# Mutating a nanobody against archaeal translation initiation factor 6

The starting design is a 123-residue nanobody (VHH), modelled with its third hypervariable loop, CDR3, lying along a strand of archaeal translation initiation factor 6 and with further contacts on the neighbouring helices.

Target sequence: MEIRLETVLGSAEVGLFALPTDRYVILSKEINPSKVRVFQQVLKVDTILTSLADSILVAPFAAGNSNGLLLSKLVVDEELKKIKAALPDLNIHRLDTKYTAVGNLILCNDRGAVVSSLLGKNVAKVVADVLGTETVSSTVANRSYVGSLVAATNVGALVFVDAEDDELKLVEDVLHVNVDTGTVNGGVLFPRSGIAANSSGAIVGALTTGPELMTISRVFQR

Starting nanobody: QLQLVESGGGLVQAGGSLRLSCTASGFTRTMGWFRQGPGKEREFVASIFWSGGGTNYADSVKGRFTISRDNAKNTLYLQMNSLKSEDTAVYYCAAGNIYVDDEDLLGKLLVYWGKGTRVTVSS

Computed backbone of the complex, before any changes:
Amino acid sequence: MEIRLETVLGSAEVGLFALPTDRYVILSKEINPSKVRVFQQVLKVDTILTSLADSILVAPFAAGNSNGLLLSKLVVDEELKKIKAALPDLNIHRLDTKYTAVGNLILCNDRGAVVSSLLGKNVAKVVADVLGTETVSSTVANRSYVGSLVAATNVGALVFVDAEDDELKLVEDVLHVNVDTGTVNGGVLFPRSGIAANSSGAIVGALTTGPELMTISRVFQR
Amino acid sequence: QLQLVESGGGLVQAGGSLRLSCTASGFTRTMGWFRQGPGKEREFVASIFWSGGGTNYADSVKGRFTISRDNAKNTLYLQMNSLKSEDTAVYYCAAGNIYVDDEDLLGKLLVYWGKGTRVTVSS
């Protein structure tokens, strides 16, 4: 497994510009070509270069795994058509909910999903159907933004440091991965912001310290 | 290394049609056509994803040119109709292992290029 320290657009918050899975990665089209090649080399999956919701950010507007992709209602038809053309067999759905930053509300891998109760039971059933997984509603650190508080793969999950023991156990049980808490980029509490990872590798924000890298390596290497 | 070989260029009268082909030695995610006219910089013509979707065209060729691919033959096509003298150029096939359709990015991210085939449109 390869771990690479990087910046994207001068930012150490490299995770905000990518949605990685074990099948594909969606990258912001604003990422310069040399960094795009780094993501391709490290993550080793099909790369789709696009905006979502005409934004330079990807992470708030999507959640996905190898089976499916959930998009914010703000994602425009042209962006959706591009992704469908690149991945015609992927289950893709624009969520019908008042919350536009759905990527912050959904935590998933190929085995399970943890969603914010803000989405409600009907939307949670759509999430489960699209992702092809069990889906459970919960918080992390008593916060509803579960997707932004965790960086998860099919190997491991790094969770916001103030998460409660029962929340950590839930994430472990639902995603079927080992879980640990940690920071990124020299003390940043939001692991999703500083990590773009799958089973093949991880791109990690360049301000990440040696101790933080030891935790990240332990969590995502097995 | 992926190899791309263009064919089908030639001399054609204005208003006529021509079909270009490009055979690839292997699988690619995005393929496209670029052209370079006399005294001009290379410009984007059209692109297409592996699935046959994701098509994009330069404004100067929309409605007249059609890009397509036959994945069983690893072959990219450009059907050029209603040809104009301004279409006179060397046409290049390009490919890459990334899904991108932005004209500015395609030239930077498609790393495999053919040697080109010459199209001359006479008045």

Numbering runs sequentially along each chain and follows no antibody scheme. At the centre, binder Y99 pairs its backbone with target T47 and L49 and rests against target D46, T47, I48 and A86. The binder's I98 and V100 flank it, touching target T47 and L49 respectively, while binder R29 forms a salt bridge with target D46.

One target helix presents K82, A85 and A86 to the binder's F49, S51 and D101. On another, target P33 meets binder K108 and L109, and target Q40 hydrogen bonds to the backbone of binder N97. Every structure and every effect on binding described here is computed, with none measured experimentally. Each variant is built on the best design so far, the incumbent, and compared with it.

## K108Q

Replacing binder K108 with glutamine sharply reduces predicted binding. The lysine lies against target P33, whereas the variant cannot be placed reliably on the target. Lysine's long methylene chain may suit the proline ring better than an amide does, or its charge may matter, but this contact alone hardly explains so large a loss.

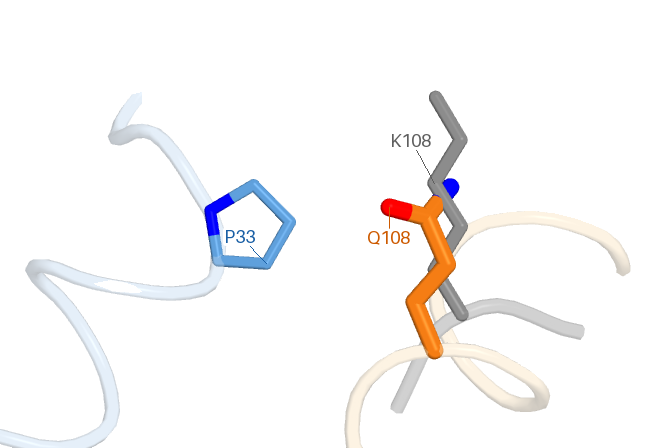
K108Q beside target P33, with the old side chain in gray, the new one in orange and the target in blue. Throughout, dashed lines are the polar contacts of just the one model drawn; the discussion ignores those that don't recur across predictions.

## S51M+D101W

The double mutation S51M+D101W underperforms badly in silico. In the incumbent, binder S51 hydrogen bonds to the backbone of target A85, and binder D101 forms a salt bridge with target K82. Methionine lacks the hydroxyl, tryptophan lacks the charge, and both add bulk. No trustworthy pose emerges, and either mutation could be responsible.

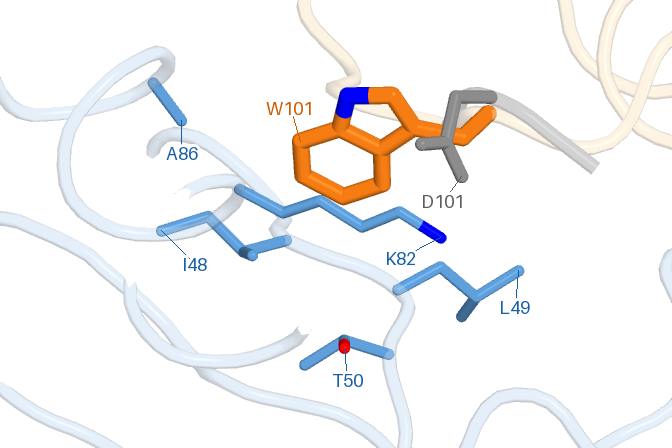
D101W with target I48, L49, T50, K82 and A86.

## Y99L+D101E

With Y99L+D101E, the modelled interface deteriorates severely. Leucine removes the binder's aromatic ring from between the target strand and A86, while glutamate keeps the charge that pairs with target K82 but extends its reach. The ring looks the likelier loss on chemical grounds, though this variant cannot separate the mutations and its placement is too uncertain to interpret.

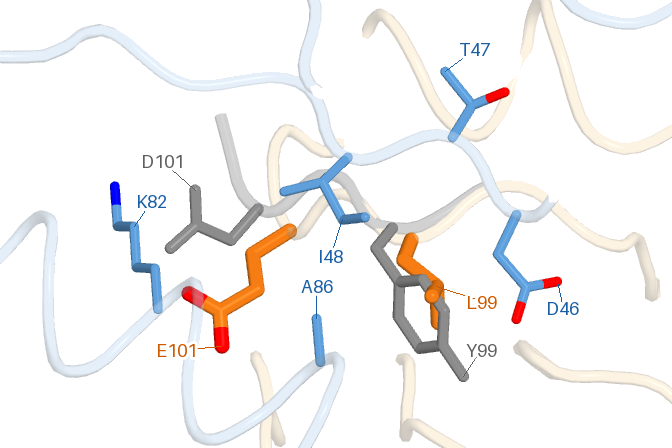
Y99L+D101E with target D46, T47, I48, K82 and A86.

## K108N

Asparagine at binder position 108 is predicted to be very harmful. It is shorter than glutamine and offers even less hydrocarbon to target P33, and again the nanobody has no well-defined position. Both amides give up length and positive charge together, so we cannot tell which property counts.

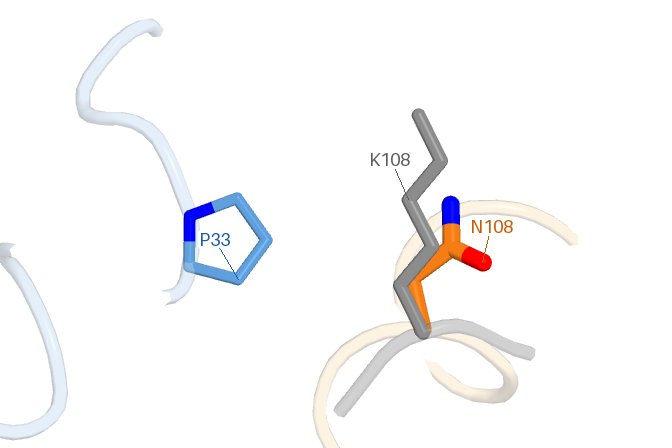
K108N next to target P33.

## F49M+K108W

Combining F49M with K108W leaves predicted binding greatly reduced. Binder F49 normally covers target K82, A85 and A86, a surface that may favor a flat ring over flexible methionine. Tryptophan could in principle stack on target P33 in place of the binder's lysine, but there is no reliable pose to support that idea or to apportion the damage.

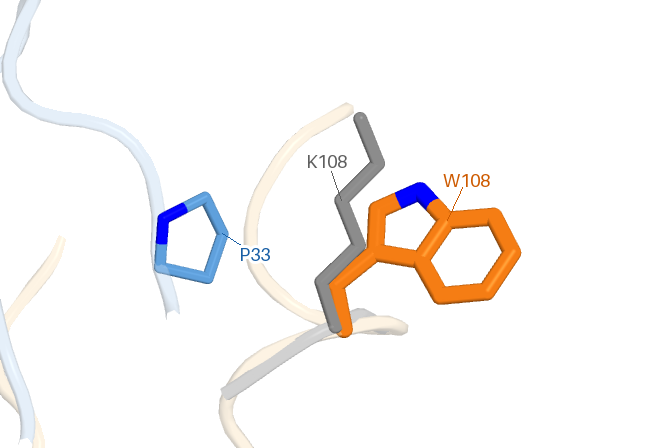
K108W near target P33, with the variant laid onto the incumbent's pose.

## Y99I

On its own, Y99I underperforms the incumbent by a wide margin in silico. The binder's tyrosine combines backbone pairing to the target strand with packing that extends to target A86. Isoleucine has the same backbone groups and generally suits strands, yet the complex loses its defined arrangement. I infer that the pairing needs support from a broad aromatic side chain, which would fit the earlier leucine result too.

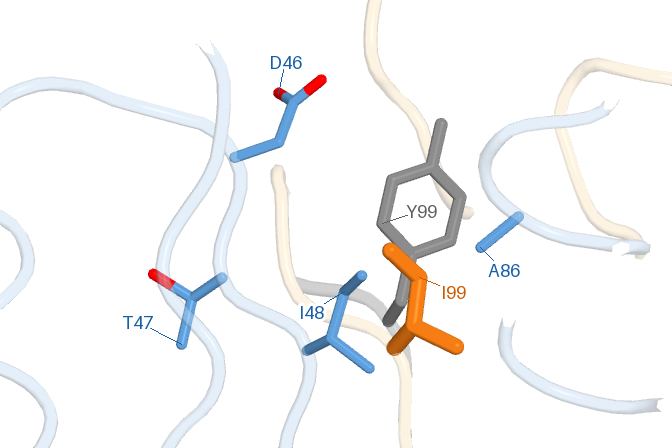
Y99I among target D46, T47, I48 and A86.

## S51G

Trimming binder S51 to glycine causes a steep fall in predicted binding. The mutation removes the hydroxyl available to the backbone of target A85, and no dependable pose remains. Losing that hydrogen bond is a plausible cause, although glycine may also loosen the binder loop.

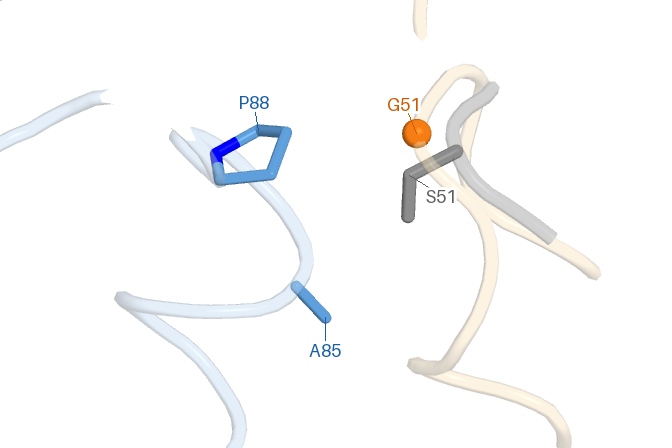
S51G with target A85 and P88.

## N97T+Y99I

The modelled interface deteriorates markedly under N97T+Y99I. Binder N97 reaches target Q40 through its backbone, which threonine could also do, but the variant's contacts cannot be read with confidence. Y99I already produces a large loss alone, so we learn only that N97T does not rescue it.

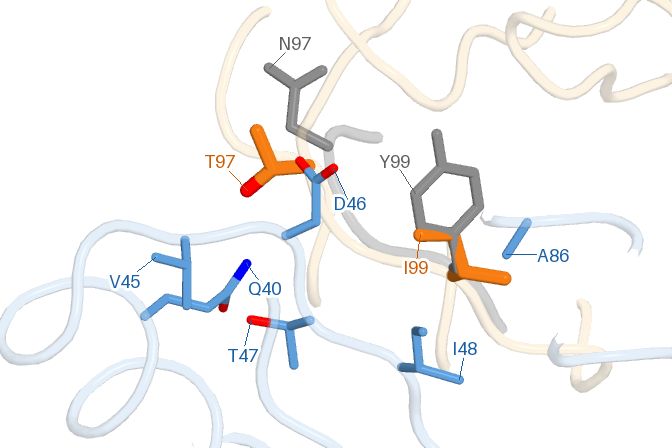
N97T+Y99I with target Q40, V45, D46, T47, I48 and A86.

## S51W

Putting tryptophan at binder position 51 is predicted to be highly harmful. Serine approaches the backbone of target A85 closely enough to hydrogen bond, and an indole probably cannot fit the same space. That crowding is an inference, since the variant finds no convincing seat on the target.

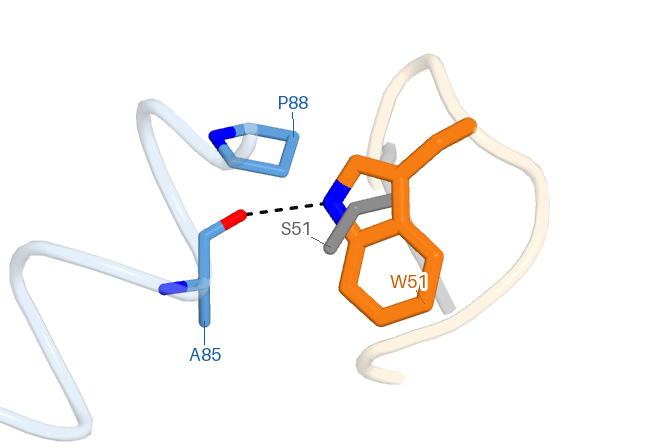
S51W beside target A85 and P88.

## S51D

The S51D variant strongly underperforms in silico. Its placement is unresolved, but chemistry offers a reason: serine can donate a hydrogen bond to the backbone carbonyl of target A85, while charged aspartate cannot. Together with glycine, tryptophan and the methionine-containing pair, this suggests a need for a small, neutral donor. The starting design remains the incumbent.

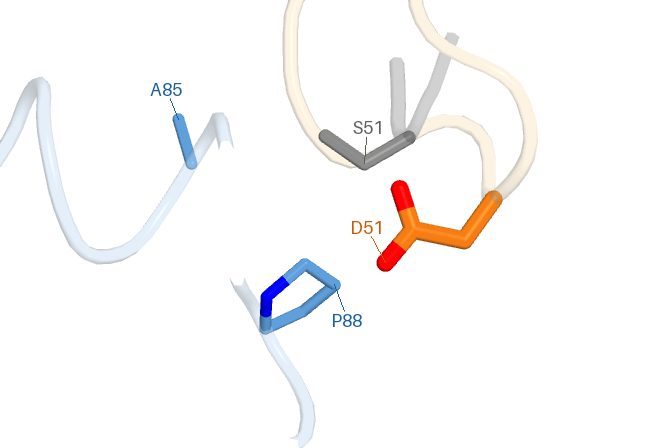
S51D near target A85 and P88.

## I98V

Shortening binder I98 to valine improves predicted binding. Both side chains rest on target T47, so the contacts do not explain the gain. Valine keeps the branched, hydrophobic character that suits an extended backbone while dropping a carbon. I98V is carried forward.

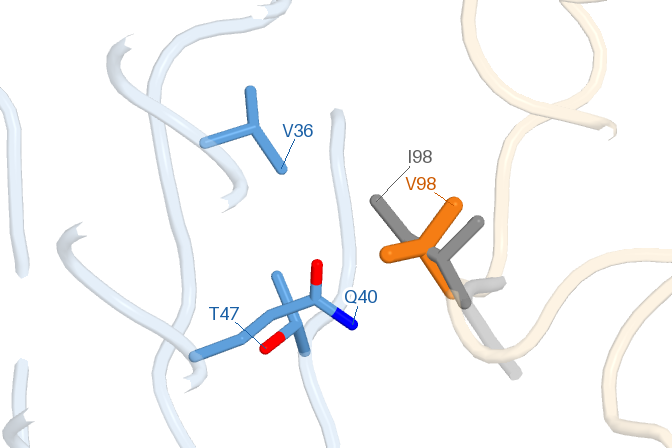
I98V with target V36, Q40 and T47.

## D101Q+D102E

Added to I98V, D101Q+D102E outperforms the incumbent in silico. Binder position 101 gives up its salt bridge with target K82, which the glutamine only grazes. Meanwhile, where binder D102 scarcely reaches target K29, E102 lies against it and forms salt bridges with both target K29 and K82.

The longer acid probably places the negative charge where the lysines can share it, though neither mutation is tested alone. Both join the incumbent.

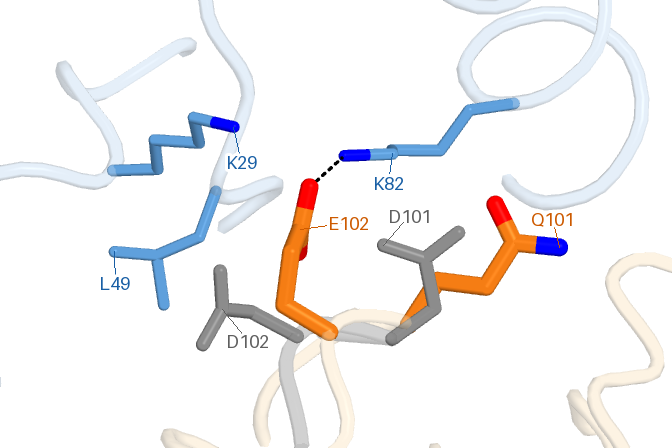
D101Q+D102E with target K29, L49 and K82.

## Y99F+V111D

The pair Y99F+V111D is predicted to be helpful. Binder F99 preserves the tyrosine's packing and its backbone pairing with target T47 and L49, so the hydroxyl appears dispensable. Binder V111 only brushes target R37, whereas D111 forms a salt bridge with it.

Elsewhere, binder W50 gains a hydrogen bond to the backbone of target A86 and settles against target P88, and the backbone of binder K108 now hydrogen bonds to target R37. The new charge pair is an attractive explanation, but the gain belongs to the mutations jointly, and both are kept.

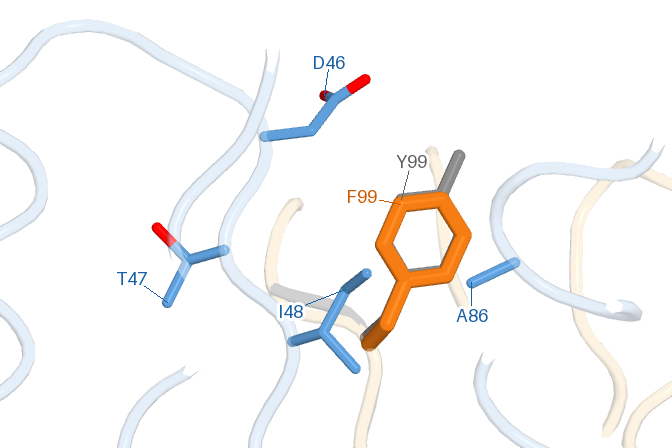
Y99F among target D46, T47, I48 and A86.

## R29S+F49Y

Introducing R29S+F49Y reduces predicted binding drastically. Binder S29 hydrogen bonds to target D46 in place of the arginine's salt bridge, and binder Y49 stays on target A85 and A86 but loses the phenylalanine's contact with target K82.

The changes spread: binder E102 loses its salt bridge with target K82 and its packing against target K29, and binder V98 loses a contact it has in the incumbent with target L49. A new backbone hydrogen bond between binder N97 and target T47 does not compensate. The weaker pairing with target D46, the added hydroxyl or both may shift the interface. The incumbent stands.

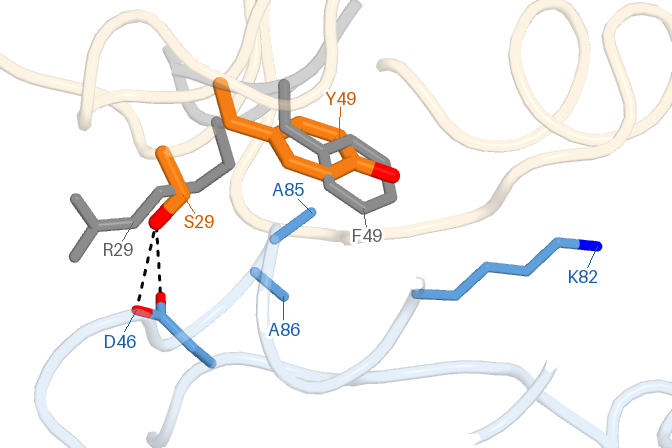
R29S+F49Y with target D46, K82, A85 and A86.

## The final design and what the target wants

The best design carries I98V+Y99F+D101Q+D102E+V111D. It far outperforms the starting nanobody in silico, and its interface is predicted with confidence.

Final nanobody: QLQLVESGGGLVQAGGSLRLSCTASGFTRTMGWFRQGPGKEREFVASIFWSGGGTNYADSVKGRFTISRDNAKNTLYLQMNSLKSEDTAVYYCAAGNVFVQEEDLLGKLLDYWGKGTRVTVSS

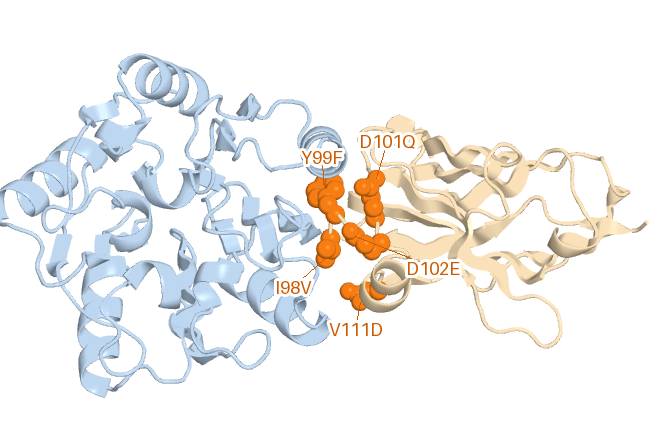
The whole final complex, with the target in pale blue, the binder in pale orange and the side chains that differ from the start as orange spheres.

The predictions favor a binder loop that pairs its backbone with the target strand at T47 and L49, with an aromatic ring at binder position 99 reaching target I48 and A86. Compact hydrophobic residues flank the ring: in the final model, binder V98 touches target Q40 and L49, and binder V100 also meets target L49. Against the target helix bearing A85 and A86, the favored binder keeps F49, W50 and a small hydrogen bond donor, S51. Binder K108 and L109 cover target P33.

Around this core, the predictions favor complementary charges: binder R29 opposite target D46, binder E102 between target K29 and K82, and binder D111 opposite target R37. With E102 present, binder position 101 can be neutral.

The clearest things to avoid in the binder are isoleucine at 99, glycine, tryptophan or aspartate at 51, and amide side chains at 108. Leucine at 99 and replacements of R29 or F49 also look risky, though they appear only in paired mutations. Overall, modelled binding benefits from conservative changes in the core combined with acidic side chains that reach the target's basic rim.